Mutating an antibody Fv against an S24 family peptidase

The target is an S24 family peptidase from Halomonadaceae: MELPTAEIRELQPRPYGNDLDIHDIEITDENTPLMPHEVEIPFLREVEFAAGDGRTQVIENHGASMRFSLDRLAKAGVQPDKAACATLSGTSMETTIMDGSPIAINRGCTHIIDGKIYALDHGGMLRVKRLYRLPLNRIRLVSDNADEYPEETYMLGHEDAPRILGRVFWWEVFD

The starting Fv, numbered sequentially along each chain, is: VH: EVQLVESGGGLVQPGGSLRLSCAASGFIFSRARMHWVRQAPGKGLEWVGLIDNRNGKAIYDPKFQDRATISADNSKNTAYLQMNSLRAEDTAVYYCARNKYAALLYWGQGTLVTVSS VL: DIQMTQSPSSLSASVGDRVTITCRASRDIDKLLNWYQQKPGKAPKVLIYYAMWLNEGVPSRFSGSGSGTDYTLTISSLQPEDFATYYCLQTDSTPFTFGQGTKVEIK

Backbone model:
């Protein structure tokens, strides 16, 4: 099922008074034409292997996307063809990232910056954790919901270790 | 894999008309923005116009506005360029291209239109 | 309409040379500038978009820079396959406009 991509776009405000121009807020969805500076970033999803054995892999969902501006991606240091979105499932990163929140991932950034949030392909499962480097080529996975989710340690390159998909650079928050 | 294939080129008399096709595959055509670009022999690239397949609206370089029509058929994954009142200077290779990341990221191989009596 | 002035119109270079090609826009195009390579008898292909991002599969010897009205394509060490014509394109506002091209020839 494709995820909806509708969002409210903020128009650039102008000063009131003698020189103020007021612009309407433009409502967008997946059927609204892209503005010249906008790009669509695809969502990742887990897909079962054709044999139906319950194993999964992470692939792009070509039918679902979110819109970002080129300027915002450049400011974040993210090239559009390296960007991907995902929907976070579970409570391990609460209250930083709530269950069901969309996130954006820079797949061009797979080196570990201690304390940053990463998307992981772990046995075909999409996971989101803070990463810390440890001596002897190990990594520590930390959940922000630490009371319920103990931290984990893996040796990079070992068969039970996660594969780093990229650094999470954006997520949606509603208050 | 994205593929764009132009067709419909050939020899046309001055004052005549031509309809070019761009058959597309490998992406969601109904959400795409498609462009037409031409190149006269030995000359540079010249943008003709675009169509946004989401709403069917076309935008043209003003010098073609009165005699070019860009359209798309989402059910056939095909974009079209209709040109009327052809002149010798319209002799060119005509390319279609797909917009992505504010660039013409994918191009067809082009189709040659020759306007000669 | 935004005019794109590309220079030089042609240049001769040897394999290994550093090559620089410039485009100037008649007004600020906010980095909405692409670079294309075209070989004889072939369709153009994009090298750089948003002034600076290298398209997938393009060798790292190509780079782009610039902002506002002034933009540059650089080939750090010219290779035999790089002898081609290069175009810039602004995609800030319609009509989209190409530079007139730069032909890079073997010396």
């Amino acid at each position: 099922m494709e995820l909806p991509t509708a969002e409210i776009r903020e128009l650039q405000p102008r000063p009131y008074g003698n020189d103020l121009d007021i612009h309407d807020i433009e409502i967008t969805d997946e059927n609204t034409p892209l503005m010249p500076h906008e790009v669509e970033i695809p969502f990742l999803r887990e897909v079962e292997f054709a044999a139906g054995d319950g194993r999964t892999q992470v692939i792009e969902n070509h039918g679902a996307s979110m819109r970002f501006s080129l300027d915002r991606l450049a400011k974040a240091g993210v090239q559009p063809d390296k960007a991907a979105c995902a929907t976070l499932s579970g409570t391990s990163m609460e209250t930083t990232i709530m269950d069901g929140s969309p996130i954006a991932i820079n797949r061009g950034c797979t080196h570990i910056i201690d304390g940053k949030i990463y998307a992981l392909d772990h046995g075909g499962m999409l996971r989101v954790k803070r990463l810390y480097r440890l001596p002897l080529n190990r990594i520590r996975l930390v959940s922000d919901n630490a009371d319920e989710y103990p931290e984990e340690t893996y040796m990079l390159g070992h068969e039970d270790a996660p594969r780093i998909l990229g650094r999470v650079f954006w997520w949606e928050v509603f208050d | 894999e994205v593929q764009l294939v132009e067709s419909g080129g050939g020899l046309v008399q001055p004052g005549g008309s031509l309809r070019l096709s761009c058959a597309a595959s490998g992406f969601i055509f109904s959400r795409a923005r498609m462009h037409w670009v031409r190149q006269a022999p030995g000359k540079g690239l010249e943008w003709v116009g675009l169509i946004d397949n989401r709403n069917g609206k076309a935008i043209y370089d003003p010098k073609f506005q009165d005699r070019a029509t860009i359209s798309a058929d989402n059910s056939k994954n095909t974009a079209y360029l209709q040109m009327n009142s052809l002149r010798a200077e319209d002799t060119a290779v005509y390319y279609c291209a797909r917009n992505k990341y504010a660039a013409l990221l994918y191009w067809g191989q082009g189709t040659l239109v020759t306007v000669s009596s | 309409d935004i005019q794109m002035t590309q220079s030089p119109s042609s240049l001769s270079a040897s394999v290994g040379d550093r090559v620089t090609i410039t485009c100037r826009a008649s007004r600020d195009i906010d980095k909405l500038l692409n670079w294309y390579q075209q070989k004889p008898g072939k369709a153009p292909k994009v090298l750089i978009y948003y002034a600076m991002w290298l398209n997938e599969g393009v060798p790292s010897r190509f780079s782009g820079s610039g902002s506002g009205t002034d933009y540059t394509l650089t080939i750090s060490s010219l290779q035999p396959e790089d002898f081609a014509t290069y175009y810039c394109l602004q995609t800030d506002s319609t009509p989209f406009t190409f530079g007139q091209g730069t032909k890079v020839e073997i010396k």

Every structure and outcome here comes from computational prediction, and none is measured.

How does the mutant with VH N55D and VH G56S compare with the starting design in predicted affinity?

Result: It is predicted to outperform the start. In CDR-H2, Asp55 rests against target Pro33 just as asparagine does, and position 56 makes no lasting contact either way, so the contacts do not explain the gain. Both mutations are kept, and this design becomes the reference, the best so far and the basis for further mutations.

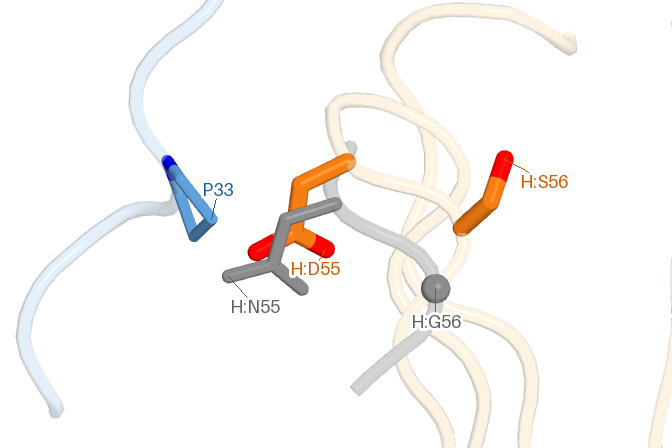
VH N55D and G56S with target Pro33, showing old side chains in gray, new ones in orange and the target in blue. Each close-up shows one of several predicted models, with close polar atoms joined by dashes; a bond that most other predictions lack is treated as absent in the text.

What is the expected binding outcome of VH D52E with VL Y50V?

Result: Probably diminished binding. VH Glu52 still meets target Pro33 and VL Val50 still meets target Leu70, but VL Trp53 trades target Leu70 and Ala74 for Val78. The Tyr50 ring may help seat the tryptophan against that helix, though the longer acid at VH 52 could also be responsible.

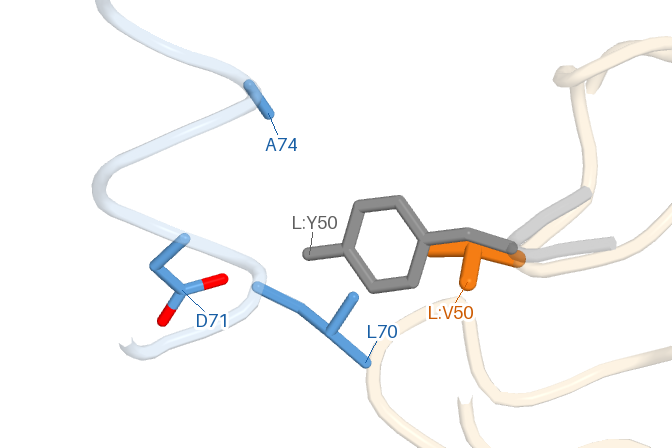
VL Y50V with target Leu70, Asp71 and Ala74.

What do VH R54A and VH Y106N do to the interaction with the target?

Result: They are predicted to loosen it greatly. VH Arg54 forms a salt bridge with target Glu40, hydrogen-bonds to the Glu30 backbone and lies against Asn31, whereas alanine only grazes Asn31. VL Trp53 also loses target Leu70. Since VH 106 has no stable contact before or after, losing the long, charged arginine is the likelier cause.

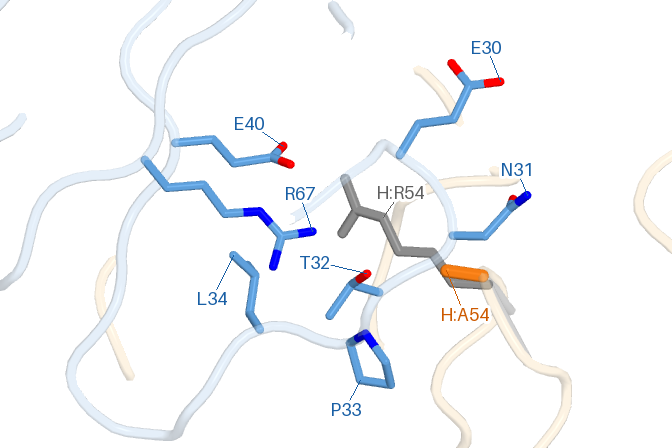
VH R54A with target Glu30, Asn31, Glu40, Arg67 and nearby residues.

How does the mutant with VH D52Y and VH D55R compare with the reference?

Result: Its predicted affinity falls far short. Tyr52 stays on target Pro33, while Arg55 moves to target Asn31. Between them, VH Arg54 gains a hydrogen bond to Asn31 and escapes the like charge of target Arg67, but gives up its bonds to Glu30 and Glu40. Replacing two small acids with a bulky ring and a positive charge plausibly displaces this arginine.

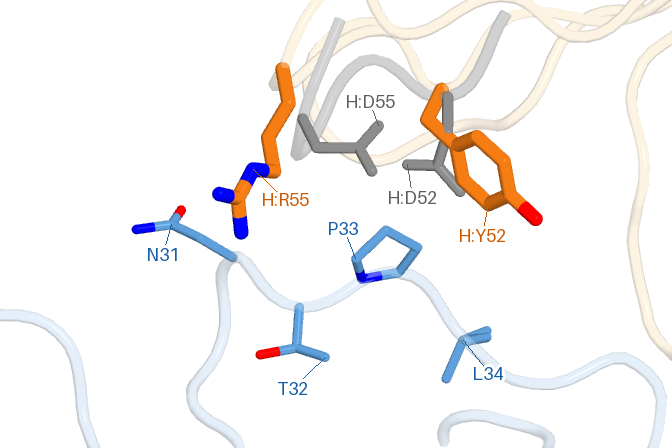
VH D52Y and D55R with target Asn31, Thr32, Pro33 and Leu34.

What binding outcome is expected from VH D52E with VL Y49P?

Result: Binding probably weakens. VH Glu52 keeps target Pro33, but proline at VL framework position 49 loses the tyrosine's contact with target Pro80. The Fv shifts, bringing VL Asp30 and Tyr50 to target His37 and taking VH Asp55 off Pro33. The missing ring may matter, although neither mutation is tested alone.

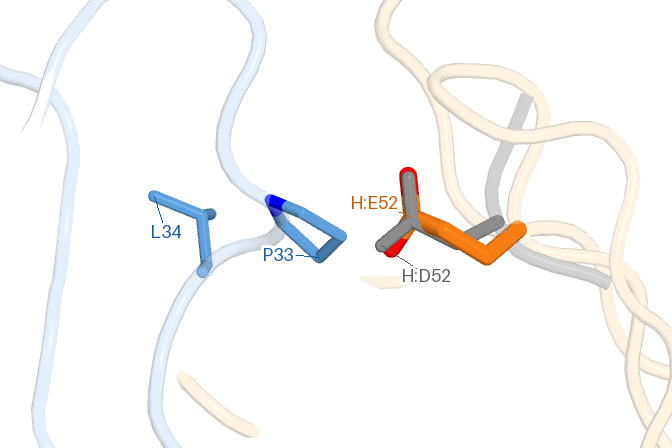
VH D52E with target Pro33 and Leu34.

What happens to the interaction with VL W53T and VL E56H?

Result: It loosens in the prediction. In CDR-L2, Trp53 spreads over target Leu70, Leu73, Ala74, Gln79 and Pro80. Threonine only brushes the last two, and the backbone hydrogen bond from VL Leu54 to Gln79 disappears. His56 removes a negative charge near target Asp81, but that apparently cannot make up for uncovering a largely hydrophobic patch.

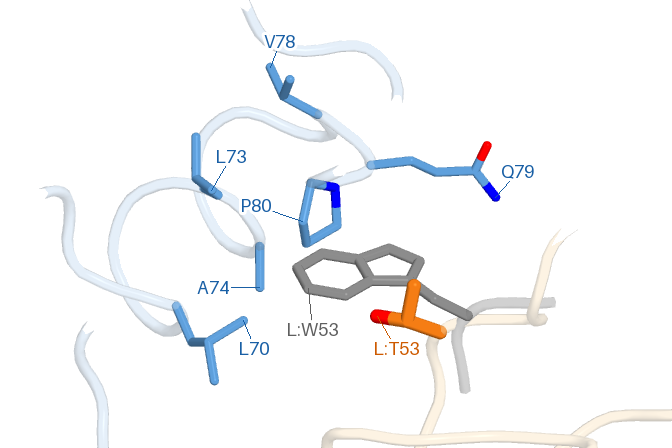
VL W53T with target Leu70, Leu73, Ala74, Val78, Gln79 and Pro80.

How does the mutant with VH N99R and VL F96L compare in predicted affinity?

Result: It is predicted to outperform the reference. In CDR-H3, Asn99 has no stable target contact, while the longer arginine reaches the backbone of target Pro36 and donates a hydrogen bond. VL 96 has no lasting contact as either residue. The new bond is a plausible explanation, though an indirect effect of Leu96 remains possible. Both mutations are carried into the new reference.

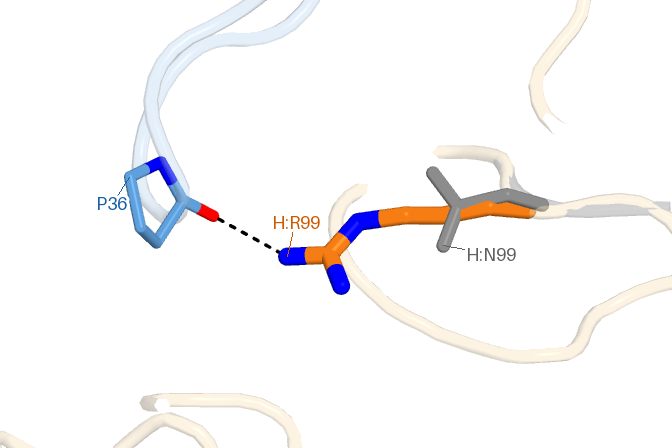
VH N99R with target Pro36.

What is the expected outcome of VH D55Y with VL L54Q?

Result: Probably diminished binding. VH Tyr55 lies along target Asn31, Thr32 and Pro33 and hydrogen-bonds to the backbone from Glu30 to Thr32. However, VH Asp52 loses Pro33, and VH Arg54 no longer leans on Asn31. VL Gln54 retains the backbone bond to target Gln79. The ring may crowd its neighbours, so its added contacts need not mean a better interface.

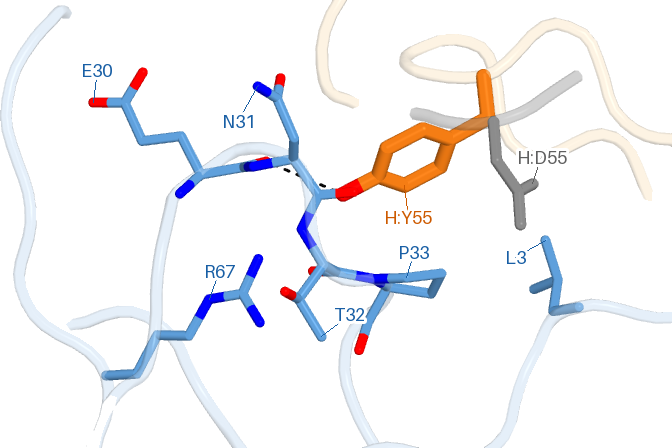
VH D55Y with target Leu3, Glu30 through Pro33, and Arg67.

What do VH R33Q and VH R99Y do to the interaction?

Result: They are predicted to loosen it. The two arginines hydrogen-bond to the target backbone, Arg33 at Leu34 and Arg99 at Pro36. Gln33 makes no lasting contact, and Tyr99 only skims Pro36. This target loop seems to suit long, flexible donors that can reach its carbonyl oxygens.

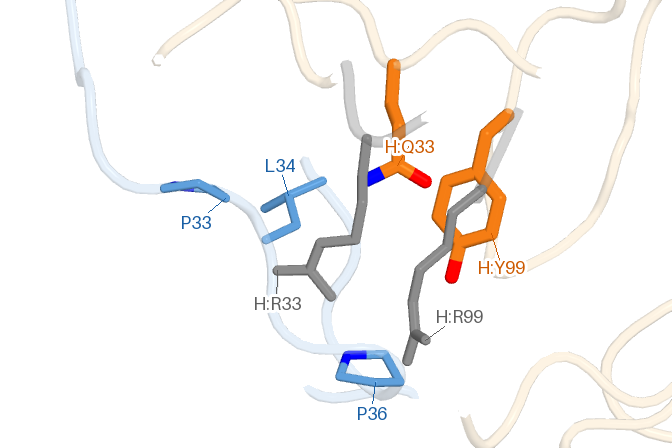
VH R33Q and R99Y with target Pro33, Leu34 and Pro36.

How does the mutant with VH Y101M and VL Y49R measure up to the reference?

Result: It falls far short in predicted affinity. VH Met101 preserves the contacts with target Val39, Pro80 and Asp81. VL Arg49 gains a salt bridge to Asp81 but loses the tyrosine's hydrogen bond to target Gln79 and its contact with Pro80. VH Arg33 also loses its hydrogen bond to target Leu34. A new charge pair appears to be a poor exchange for two rings around Pro80.

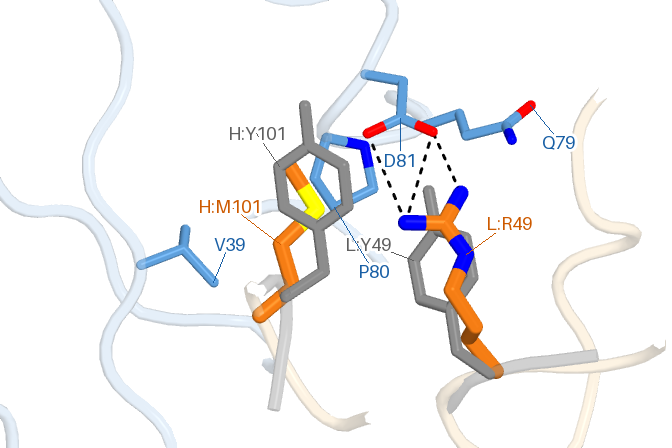
VH Y101M and VL Y49R with target Val39, Gln79, Pro80 and Asp81.

What binding outcome is expected from VH D55L with VH Y101K?

Result: Probably much weaker binding. In the reference, Asp55 touches target Pro33, and Tyr101 covers target Val39, Pro80 and Asp81. The mutant cannot be placed reliably on the target, so there are no new contacts from which to explain the loss.

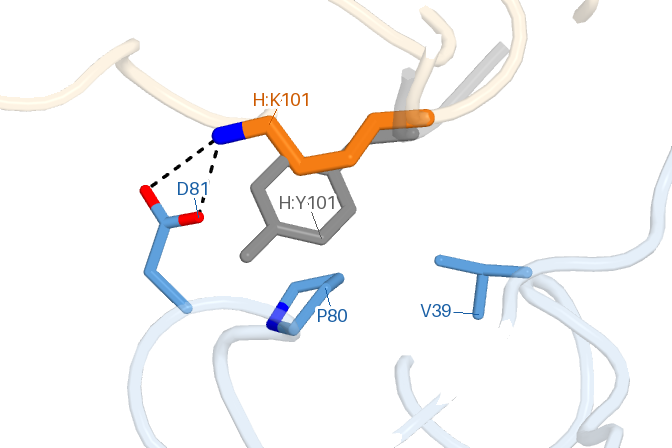
VH Y101K with target Val39, Pro80 and Asp81.

What does VH Y101K do to the interaction when paired with VH R33K?

Result: The pair is predicted to loosen it sharply. Lys33 keeps the hydrogen bond to the target Leu34 backbone. Lys101 forms a salt bridge with target Asp81 but leaves Val39 and Pro80, and VL Tyr49 loses its bond to target Gln79. Although VL Tyr50 and Met52 pick up target Ala74, the pattern suggests that VH 101 serves better covering nonpolar surface than pairing charges.

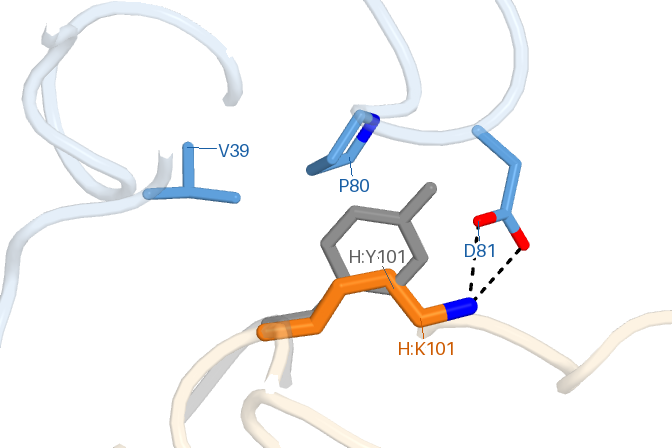
VH Y101K with target Val39, Pro80 and Asp81.

How does the mutant with VH R33E and VH R99Y compare with the reference?

Result: Its predicted affinity falls short. Glu33 has no stable contact and Tyr99 hardly reaches target Pro36, so the backbone bonds to Leu34 and Pro36 are both gone. VL Leu32 also loses Pro36, while VL Glu56 gains a salt bridge to target Lys82. A carboxylate cannot donate to a carbonyl, which fits the inferred preference for donors here.

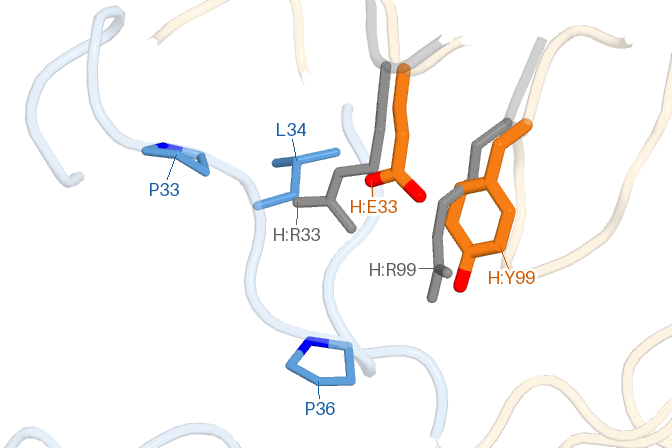
VH R33E and R99Y with target Pro33, Leu34 and Pro36.

What is the expected binding outcome of VH D52S with VL L54A?

Result: Probably reduced binding. VH Ser52 retains only a faint contact with target Pro33, while VL Ala54 keeps the bond to target Gln79, which uses the binder's backbone. New contacts from VH Arg54 to target Thr32 and from VL Met52 to target Ala74 apparently do not compensate. Looser packing at Pro33 is one possible cause.

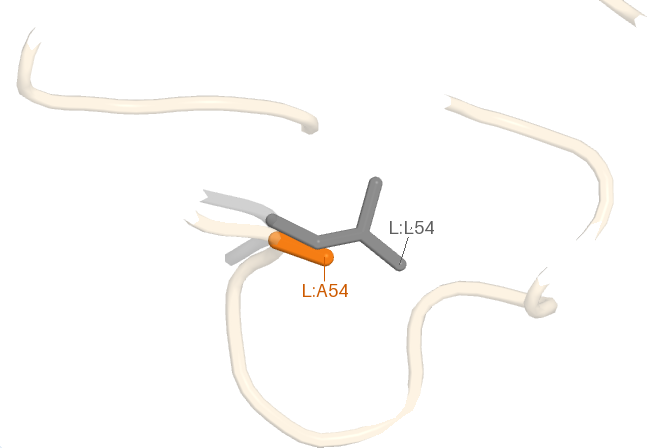
VL L54A, with no target residue near enough to draw.

What do VH Y101D and VL E56H do to the interaction?

Result: They loosen the modelled interaction. VH Asp101 still touches target Val39 and Pro80 but loses Asp81, which VL His56 only grazes. One acid near Asp81 is thus removed while another replaces a broad ring, so repulsion and reduced coverage may both contribute.

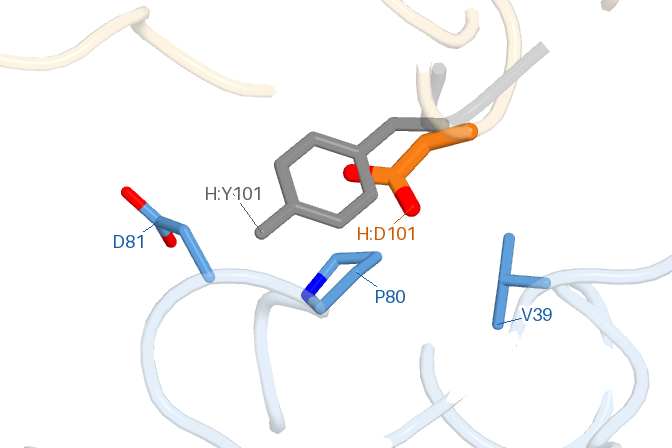
VH Y101D with target Val39, Pro80 and Asp81.

How does the mutant with VH R31Y and VL L54V compare in predicted affinity?

Result: It is predicted to fall short of the reference. In CDR-H1, Arg31 hydrogen-bonds to the backbone of target Gly63, whereas tyrosine makes only glancing contact with target Glu30 and Asn31. VL Val54 maintains the backbone bond to target Gln79, leaving the lost arginine bond as the likelier explanation.

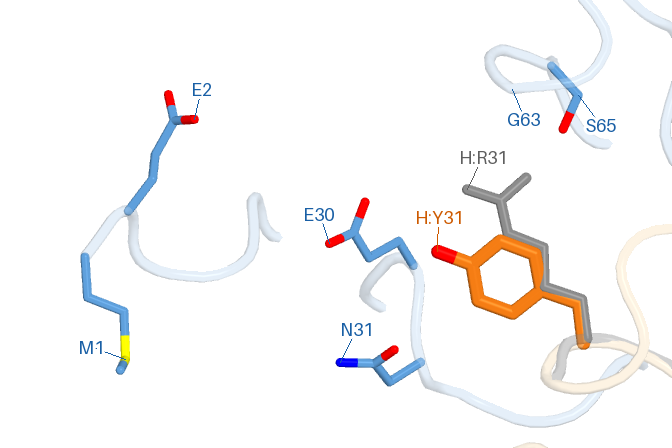
VH R31Y with target Glu30, Asn31, Gly63, Ser65 and nearby residues.

The best design overall carries VH N55D, G56S and N99R together with VL F96L: VH: EVQLVESGGGLVQPGGSLRLSCAASGFIFSRARMHWVRQAPGKGLEWVGLIDNRDSKAIYDPKFQDRATISADNSKNTAYLQMNSLRAEDTAVYYCARRKYAALLYWGQGTLVTVSS VL: DIQMTQSPSSLSASVGDRVTITCRASRDIDKLLNWYQQKPGKAPKVLIYYAMWLNEGVPSRFSGSGSGTDYTLTISSLQPEDFATYYCLQTDSTPLTFGQGTKVEIK

It is predicted to bind far better than the start, with moderate confidence in the modelled interface.

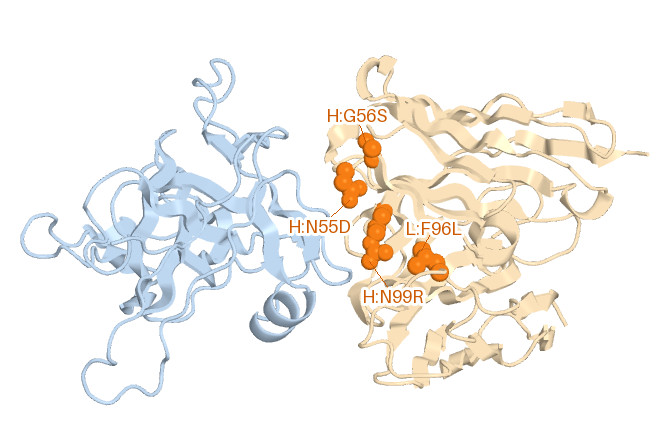
The final complex, with the target in pale blue, the binder in pale orange and side chains that differ from the start as orange spheres.

The predictions favor long hydrogen-bond donors facing the target's loop backbones: VH Arg31 at Gly63, Arg33 at Leu34, Arg99 at Pro36 and Arg54 at Glu30, the last also pairing with Glu40. Beside target Pro33, they favor compact aspartates at VH 52 and 55. Around target Pro80 and the helix bearing Leu70, they favor aromatic rings, namely VH Tyr101 and VL Tyr49, Tyr50 and Trp53, with VL Tyr49 and the VL Leu54 backbone bonding to Gln79.

The predictions disfavor shrinking those rings, trading them for salt bridges to target Asp81, removing the arginine donors, or placing bulky residues beside VH Arg54. Because the mutations all come in pairs, the preference at any single position remains an inference.